Student: The binder covers a patch of helices and neighbouring loops on pancreas/duodenum homeobox protein 1 from Desulfovibrionales. The target sequence, possibly a single domain, is: MQAVFTPEVLEQIFPPERSHDFFEALYGDADDAAFDIQMGFAGANGEKVQFQFLLVQRPGKCLACNLTYGLPAVFSRHPVINIRKIVEEVADTLDLPASRLQWKLGQTEPRSHDLHAIPLTITIQPE

The starting binder is this nanobody: EVQLVESGGGVVQPGGSLRLSCAASGFAFKYYNYYWYRQAAGIERELIASIDKTGDTEYVDSVKGRFTISRDNSENTMYLQMNSLRAEDTGLYYCASEVFQPERGPIVPRIYWGQGTLVTVSS

This is the structural model for those sequences.
């Protein structure tokens, strides 16, 4: 799984433009955001493939000043984040139909003062 | 202030055509999904067509092949082209979008509706 979900593949699934557009949609100007959003691979075990959204503080900004634990609910429905499309692209990368994949967002995890993470668990259903 | 305003409704004979417009203001139009609903007298609003931010469309079976939803991001406007109109298409037509706005607290989604535009198909 790690050899499949390389940083290059994840950047294709969730490019930097998606982070920019999310903040432009929210604030009208992406430069107002305190952090950037990246997609990362966190491992796989059995039927579960673990991804995460990394919320990376911008230089001179304050990530901890933001209400990031509200973001999982927003990410689940926001058209720019578009979890459905992410899951479809993950399914394509695994050569599986998207109907076999279930997804769940976890609670925001503060990893440090300049890095938060939102877990994205994808579960491969039996045929 | 988020606003959606429909226009283009009117009276038309069966088999005729109308084009509805939904003009949007107060938010970043191109990043959101848009929907047309209709409401016949005494019935709940029915979703009839949708278009996502990438331009992908969906329709209910009763309008598929006759109605076309489209969007023009440069004009902040969504459209519904209605062809081959039938008496059962008579009703009040609403555009809608779920828009995410920052508040002084958490980001909150809200569904915004237009006022509606009346379409009457009569022989």
């Amino acid at each position: 799984m790690q050899a499949v979900f390389t940083p290059e593949v994840l950047e294709q699934i969730f490019p930097p433009e998606r982070s920019h557009d999310f903040f432009e949609a929210l604030y009208g100007d992406a430069d107002d955001a305190a952090f950037d959003i990246q997609m990362g691979f966190a491992g796989a075990n059995g039927e579960k493939v673990q991804f995460q959204f990394l919320l990376v503080q911008r230089p001179g900004k304050c990530l901890a000043c933001n209400l990031t634990y509200g973001l999982p609910a927003v990410f689940s429905r926001h058209p720019v984040i578009n979890i459905r499309k992410i899951v479809e692209e993950v399914a394509d990368t695994l050569d599986l139909p998207a109907s076999r994949l279930q997804w769940k967002l976890g609670q925001t995890e503060p990893r440090s003062h300049d890095l938060h993470a939102i877990p994205l668990t994808i579960t491969i259903q039996p045929e | 202030e988020v606003q959606l305003v429909e226009s283009g409704g009117g009276v038309v004979q069966p088999g005729g055509s109308l084009r509805l417009s939904c003009a949007a203001s107060g938010f970043a139009f191109k990043y959101y999904n848009y929907y047309w609903y209709r409401q016949a007298a005494g019935i709940e609003r029915e979703l009839i067509a949708s278009i996502d931010k990438t331009g992908d469309t969906e329709y209910v079976d009763s309008v598929k092949g006759r109605f076309t939803i489209s969007r023009d991001n440069s004009e902040n406007t969504m459209y519904l082209q209605m062809n081959s109109l039938r008496a059962e298409d008579t009703g009040l037509y609403y555009c809608a979008s779920e828009v995410f706005q920052p508040e002084r607290g958490p980001i909150v989604p809200r569904i915004y509706w237009g006022q509606g535009t009346l379409v009457t198909v009569s022989s």

How do they meet?

Tutor: The structures and outcomes here are all computed predictions, untested by experiment. Numbering runs sequentially along each chain.

In the binder's CDR1, Tyr31 hydrogen-bonds to target Asp21 and Glu24, and Tyr32 to the backbone of target Ala25. Binder Asn33 and CDR2's Lys53 rest against target Pro79. From CDR3, Glu98 forms a salt bridge with target Arg77, while Phe100, Pro102 and Ile107 cover a largely nonpolar surface that includes target Leu26, Tyr27 and Val74.

Student: What affinity change is expected with arginine in place of the binder's Asn33 and methionine in place of Phe100?

Tutor: A large decrease. Phe100 lies against target Val74, Arg77, His78 and Pro79, and the mutant has no reliable pose. Losing the flat ring may be responsible, or crowding Pro79 with a long, charged arginine.

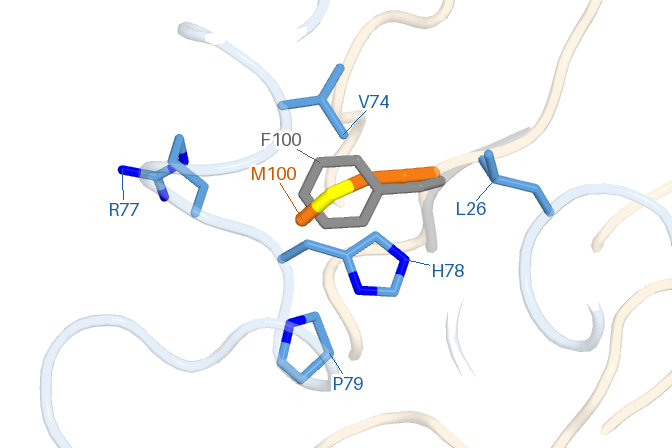
Methionine (orange) in place of Phe100 (gray), with target residues including Val74, Arg77, His78 and Pro79 in blue. In every panel, a dashed line is a polar contact in that particular model; the text goes by what most predictions agree on, which may be fewer bonds.

Student: What binding outcome is expected from glutamine in place of Glu98 and tryptophan in place of Ile107?

Tutor: Probably much diminished binding, with no dependable placement. Neutral glutamine cannot keep the salt bridge to target Arg77, and tryptophan may be too bulky where isoleucine meets target Leu26 and Val74.

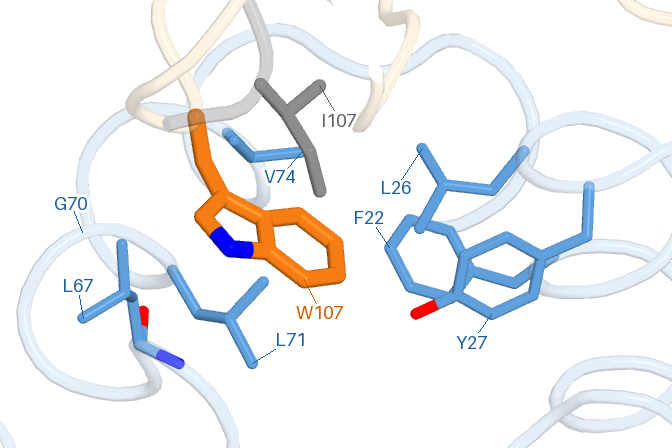
Tryptophan in place of Ile107, near target Leu26, Tyr27, Leu71 and Val74.

Student: Do lysine in place of Ala28 and tyrosine in place of Pro109 improve recognition?

Tutor: No; predicted recognition is about the same, so the starting design remains the template. Both original residues only graze the target. In CDR1, lysine gains a salt bridge to target Glu24 and contact with Ala25 and Gly28, while the CDR3 tyrosine hydrogen-bonds to target Arg77. However, binder Tyr31 loses its bond to Glu24, perhaps offsetting those gains.

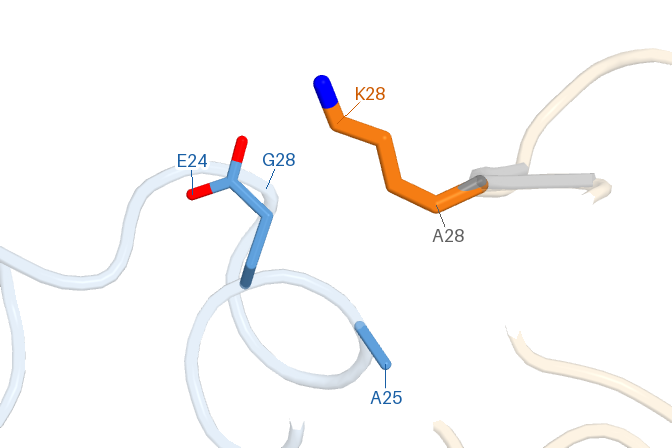
Lysine in place of Ala28, beside target Glu24, Ala25 and Gly28.

Student: Any binding penalty from alanine in place of Lys53 and glycine in place of Arg104?

Tutor: None; it's a predicted bonus, and this mutant becomes the template. The contacts don't explain it. Lysine rests on target Pro79 and Val80, whereas alanine hardly reaches Pro79, and CDR3 position 104 has no lasting contact either way. Shedding positive charge might help.

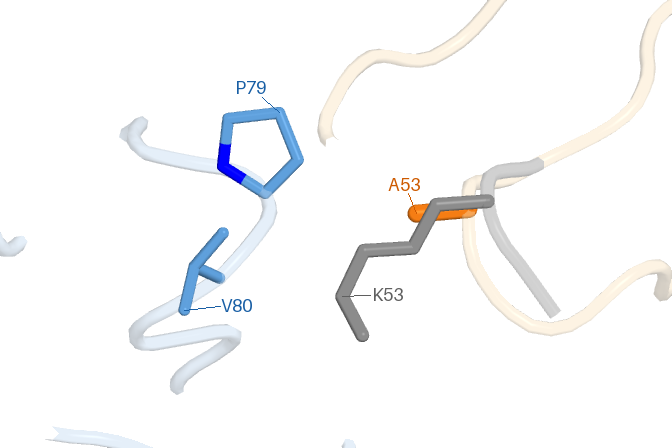
Alanine in place of Lys53, beside target Pro79 and Val80.

Student: What happens to binding with valine in place of both Asn33 and Ile107?

Tutor: It is predicted to deteriorate sharply. Val33 only brushes target Pro79, where asparagine sits snugly, while Val107 still meets target Leu26 and Val74. The branched valine may fit poorly at 33, or the shorter side chain may fill less space at 107.

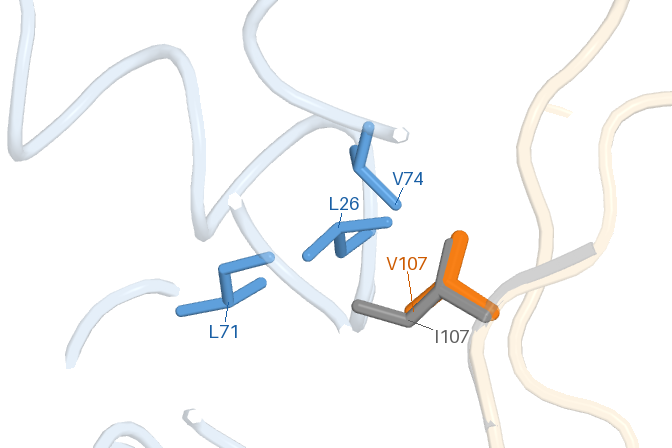
Valine in place of Ile107, with target Leu26, Leu71 and Val74.

Student: Is proline in place of Tyr31, with phenylalanine in place of Tyr32, deleterious?

Tutor: Yes, severely so in the prediction, which finds no convincing pose. Proline removes the side chain that reaches target Asp21, Glu24, Ala25 and Val80, and may distort CDR1. Phenylalanine keeps a ring but lacks the hydroxyl for bonding to Ala25's backbone.

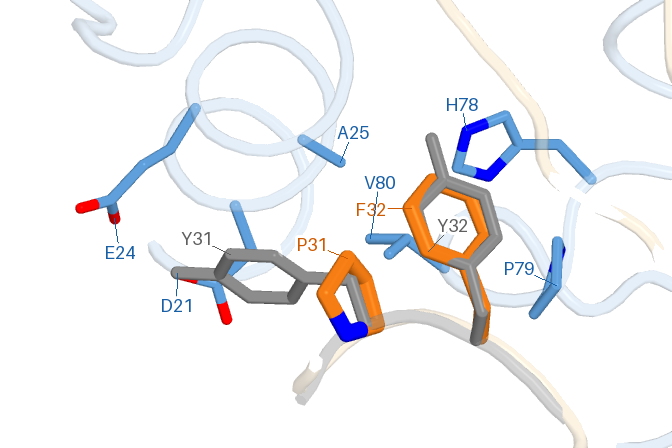
Proline and phenylalanine in place of Tyr31 and Tyr32, laid onto the earlier design's pose near target Asp21, Glu24, Ala25 and Pro79.

Student: How is affinity expected to change with arginine in place of Tyr31 and isoleucine in place of Asn33?

Tutor: It is expected to fall steeply, and the binder's position becomes uncertain. Arginine might seem suited to the target's acidic Asp21 and Glu24, but it may not reproduce tyrosine's ring packing. Isoleucine could also sit awkwardly against target Pro79.

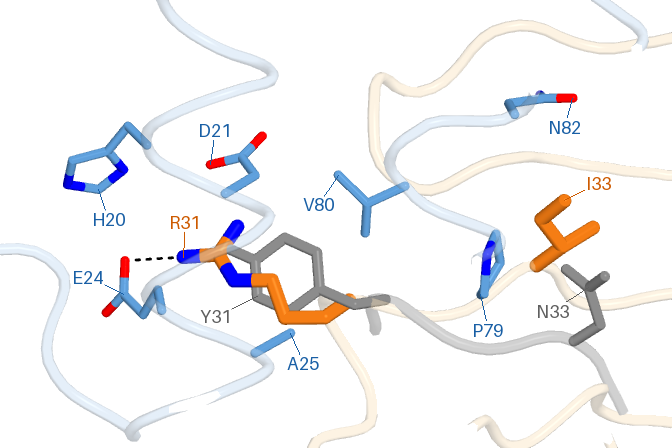
Arginine and isoleucine in place of Tyr31 and Asn33, near target Asp21, Glu24, Pro79 and Val80.

Student: What outcome is expected from phenylalanine in place of Ala53 and alanine in place of Pro102?

Tutor: Probably unchanged binding, so the template stays. Phenylalanine restores packing against target Pro79 and Val80. Ala102 keeps target Tyr27 but lets go of Leu26, and binder Tyr31 loses its bond to target Glu24. Gains and losses may cancel.

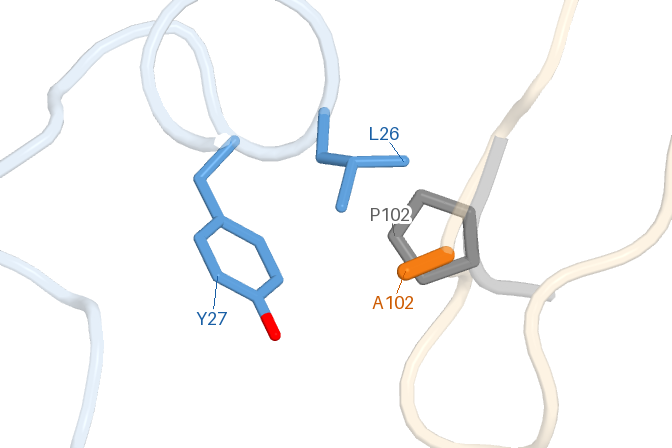
Alanine in place of Pro102, beside target Leu26 and Tyr27.

Student: Does recognition improve with aspartate in place of Asn33 and leucine in place of Ile107?

Tutor: No, predicted recognition worsens greatly, and no clear pose emerges. Both mutations preserve size, but aspartate brings a charge beside the target's nonpolar Pro79, and leucine moves the branch point facing target Leu26 and Val74. Either could spoil the fit.

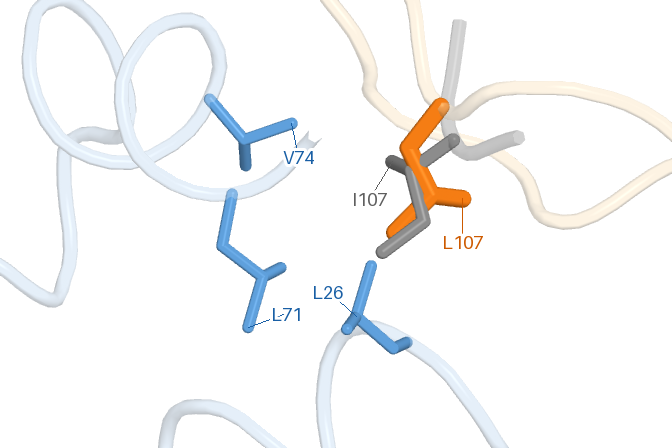
Leucine in place of Ile107, with target Leu26, Leu71 and Val74.

Student: Any penalty from glycine in place of Tyr32 and leucine in place of Phe100?

Tutor: Yes, a heavy predicted penalty, without a trustworthy pose. Both original rings touch target Pro79. Glycine removes one, along with its hydroxyl near target Ala25, and leucine probably covers less of the target's Val74 to Pro79 stretch than the other.

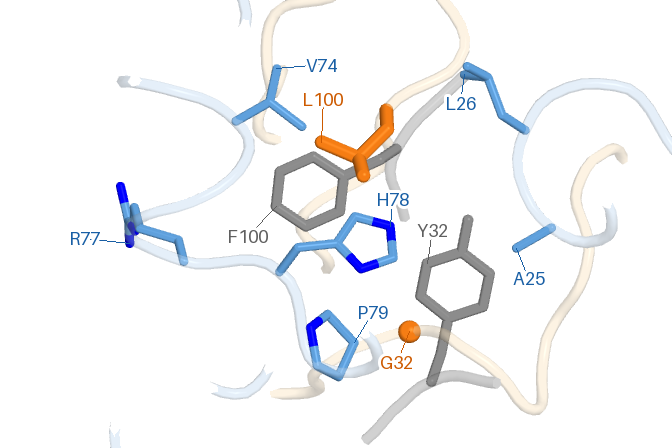
Glycine and leucine in place of Tyr32 and Phe100, near target Ala25, Val74, His78 and Pro79.

Student: What happens when the binder carries aspartate in place of Thr54 and tryptophan in place of Ile107?

Tutor: Modelled binding deteriorates badly. Threonine in CDR2 only skims the target, whereas aspartate forms a salt bridge with target Lys85. Tryptophan adds target Tyr27 and Leu71 to isoleucine's contacts. But binder Tyr31 loses its bond to target Glu24, and binder Pro102 and Pro106 come away from target Leu26 and Leu67, respectively. The bulky ring may gain its contacts by displacing its neighbours.

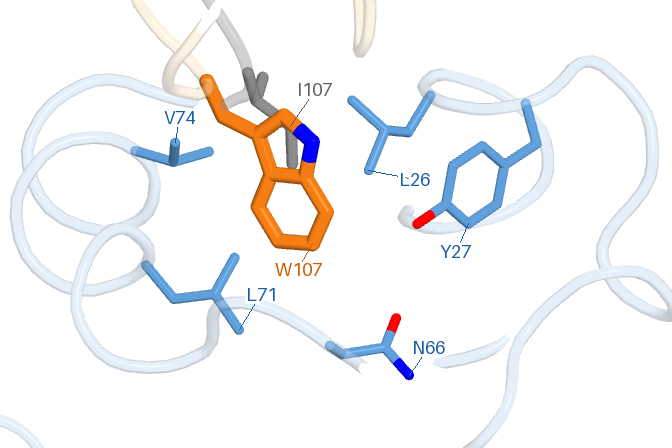
Tryptophan in place of Ile107, among target Leu26, Tyr27, Leu71 and Val74.

Student: Is tryptophan in place of Phe100, with arginine in place of Pro106, deleterious?

Tutor: No; it is predicted to be advantageous, and both mutations enter the template. Tryptophan meets the same target residues, Val74, Arg77, His78 and Pro79, perhaps covering them more fully. Further along CDR3, arginine scarcely reaches target Leu67, which proline lies against, and binder Pro102 loses target Leu26. The larger ring is a plausible cause, though neither mutation appears alone.

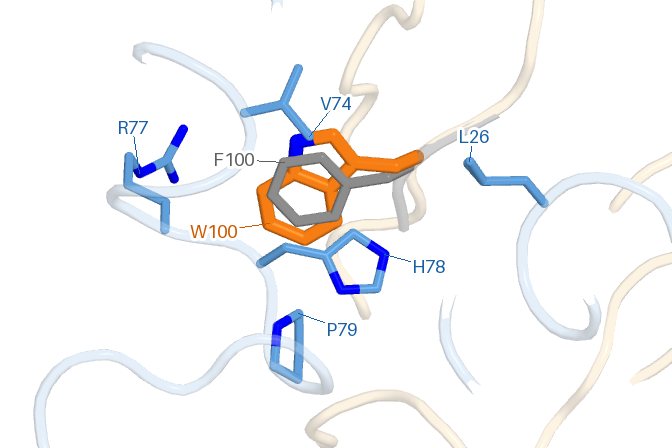
Tryptophan in place of Phe100, with target Val74, Arg77, His78 and Pro79.

Student: What is the expected affinity change for arginine in place of Trp100 and tyrosine in place of Pro109?

Tutor: A large decrease, with no settled pose. Arginine replaces a broad aromatic face with a positive charge next to target Arg77. That seems the likelier cause, since Tyr109 also appears in an earlier, roughly neutral mutant.

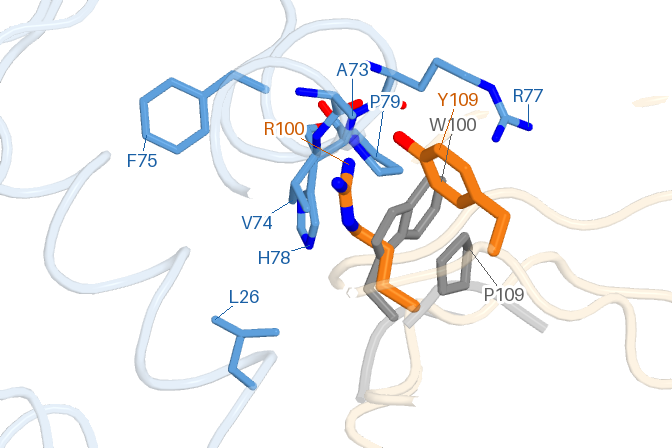
Arginine and tyrosine in place of Trp100 and Pro109, laid onto the earlier design's pose near target Val74, Arg77, His78 and Pro79.

Student: What binding outcome is expected from valine in place of Ala28 and glycine in place of Pro109?

Tutor: Probably improved binding, and the template takes both mutations. Valine settles against target Ala25, which alanine only grazes, while glycine gives up proline's faint contact with target Arg77. The added nonpolar contact may help, as might a more flexible CDR3.

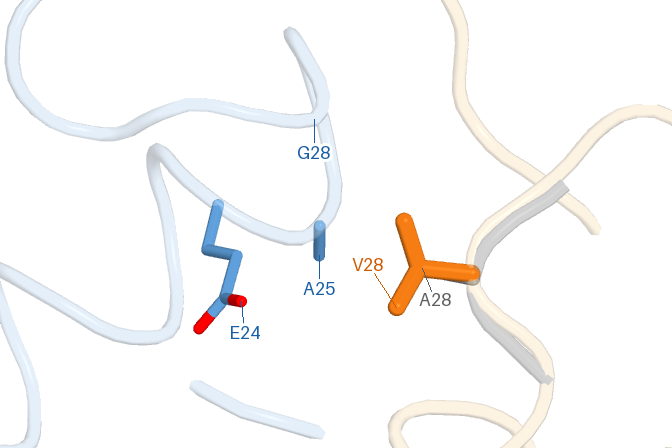
Valine in place of Ala28, beside target Glu24, Ala25 and Gly28.

Student: Does leucine in place of both Asn33 and Ile107 improve recognition?

Tutor: No, predicted recognition is far worse. Leu33 still meets target Pro79, and Leu107 still meets target Leu26 and Val74, so the contacts offer no explanation. Exact shape, or asparagine's polar amide, may matter.

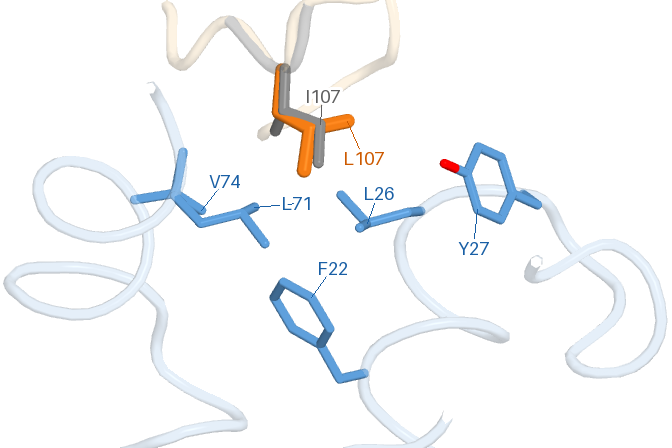
Leucine in place of Ile107, near target Leu26, Tyr27, Leu71 and Val74.

Student: Any binding penalty from isoleucine in place of Tyr31 and glutamate in place of Trp100?

Tutor: Yes, a large one is predicted, and the mutant cannot be placed reliably. Isoleucine's side chain cannot hydrogen-bond to target Asp21 or Glu24. Glutamate could in principle pair with target Arg77, but is probably a poor cover for Val74 and Pro79.

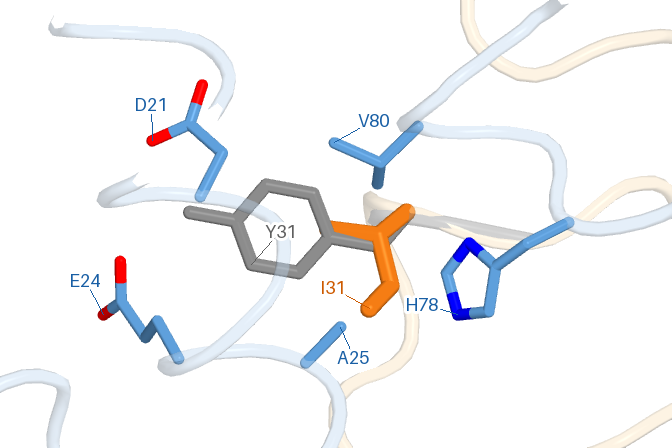
Isoleucine in place of Tyr31, laid onto the earlier design's pose near target Asp21, Glu24, Ala25 and Val80.

Student: Which design comes out best overall?

Tutor: The template carrying Val28, Ala53, Trp100, Gly104, Arg106 and Gly109. It is predicted to bind far better than the start, with a confidently modelled interface. Its sequence is: EVQLVESGGGVVQPGGSLRLSCAASGFVFKYYNYYWYRQAAGIERELIASIDATGDTEYVDSVKGRFTISRDNSENTMYLQMNSLRAEDTGLYYCASEVWQPEGGRIVGRIYWGQGTLVTVSS

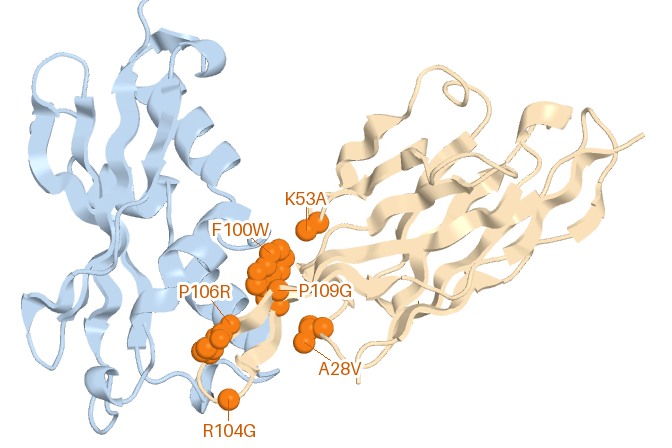
The whole final complex, with the target pale blue, the binder pale orange and side chains that differ from the start as orange spheres.

Student: So what does this target want from a binder?

Tutor: The predictions favor aromatic side chains at the heart of the interface. Tyr31 hydrogen-bonds to target Asp21 and Glu24, Tyr32 bonds to the backbone of target Ala25 and lies against His78 and Pro79, and Trp100 covers target Val74, Arg77, His78 and Pro79.

Around these, they favor keeping Asn33 against target Pro79, acidic Glu98 opposite target Arg77, and Ile107 on target Leu26 and Val74. The best design also has a compact nonpolar residue at binder position 28 and small ones at 53, 104 and 109. Because the mutations come in pairs, each position's contribution remains an inference.

They disfavor giving up the rings at 31, 32 or 100, placing a charge at 100, and replacing Asn33 or Ile107, even with residues of similar size. Nor do they reward new salt bridges or extra bulk in mutants that lose existing contacts, such as the bond from binder Tyr31 to target Glu24.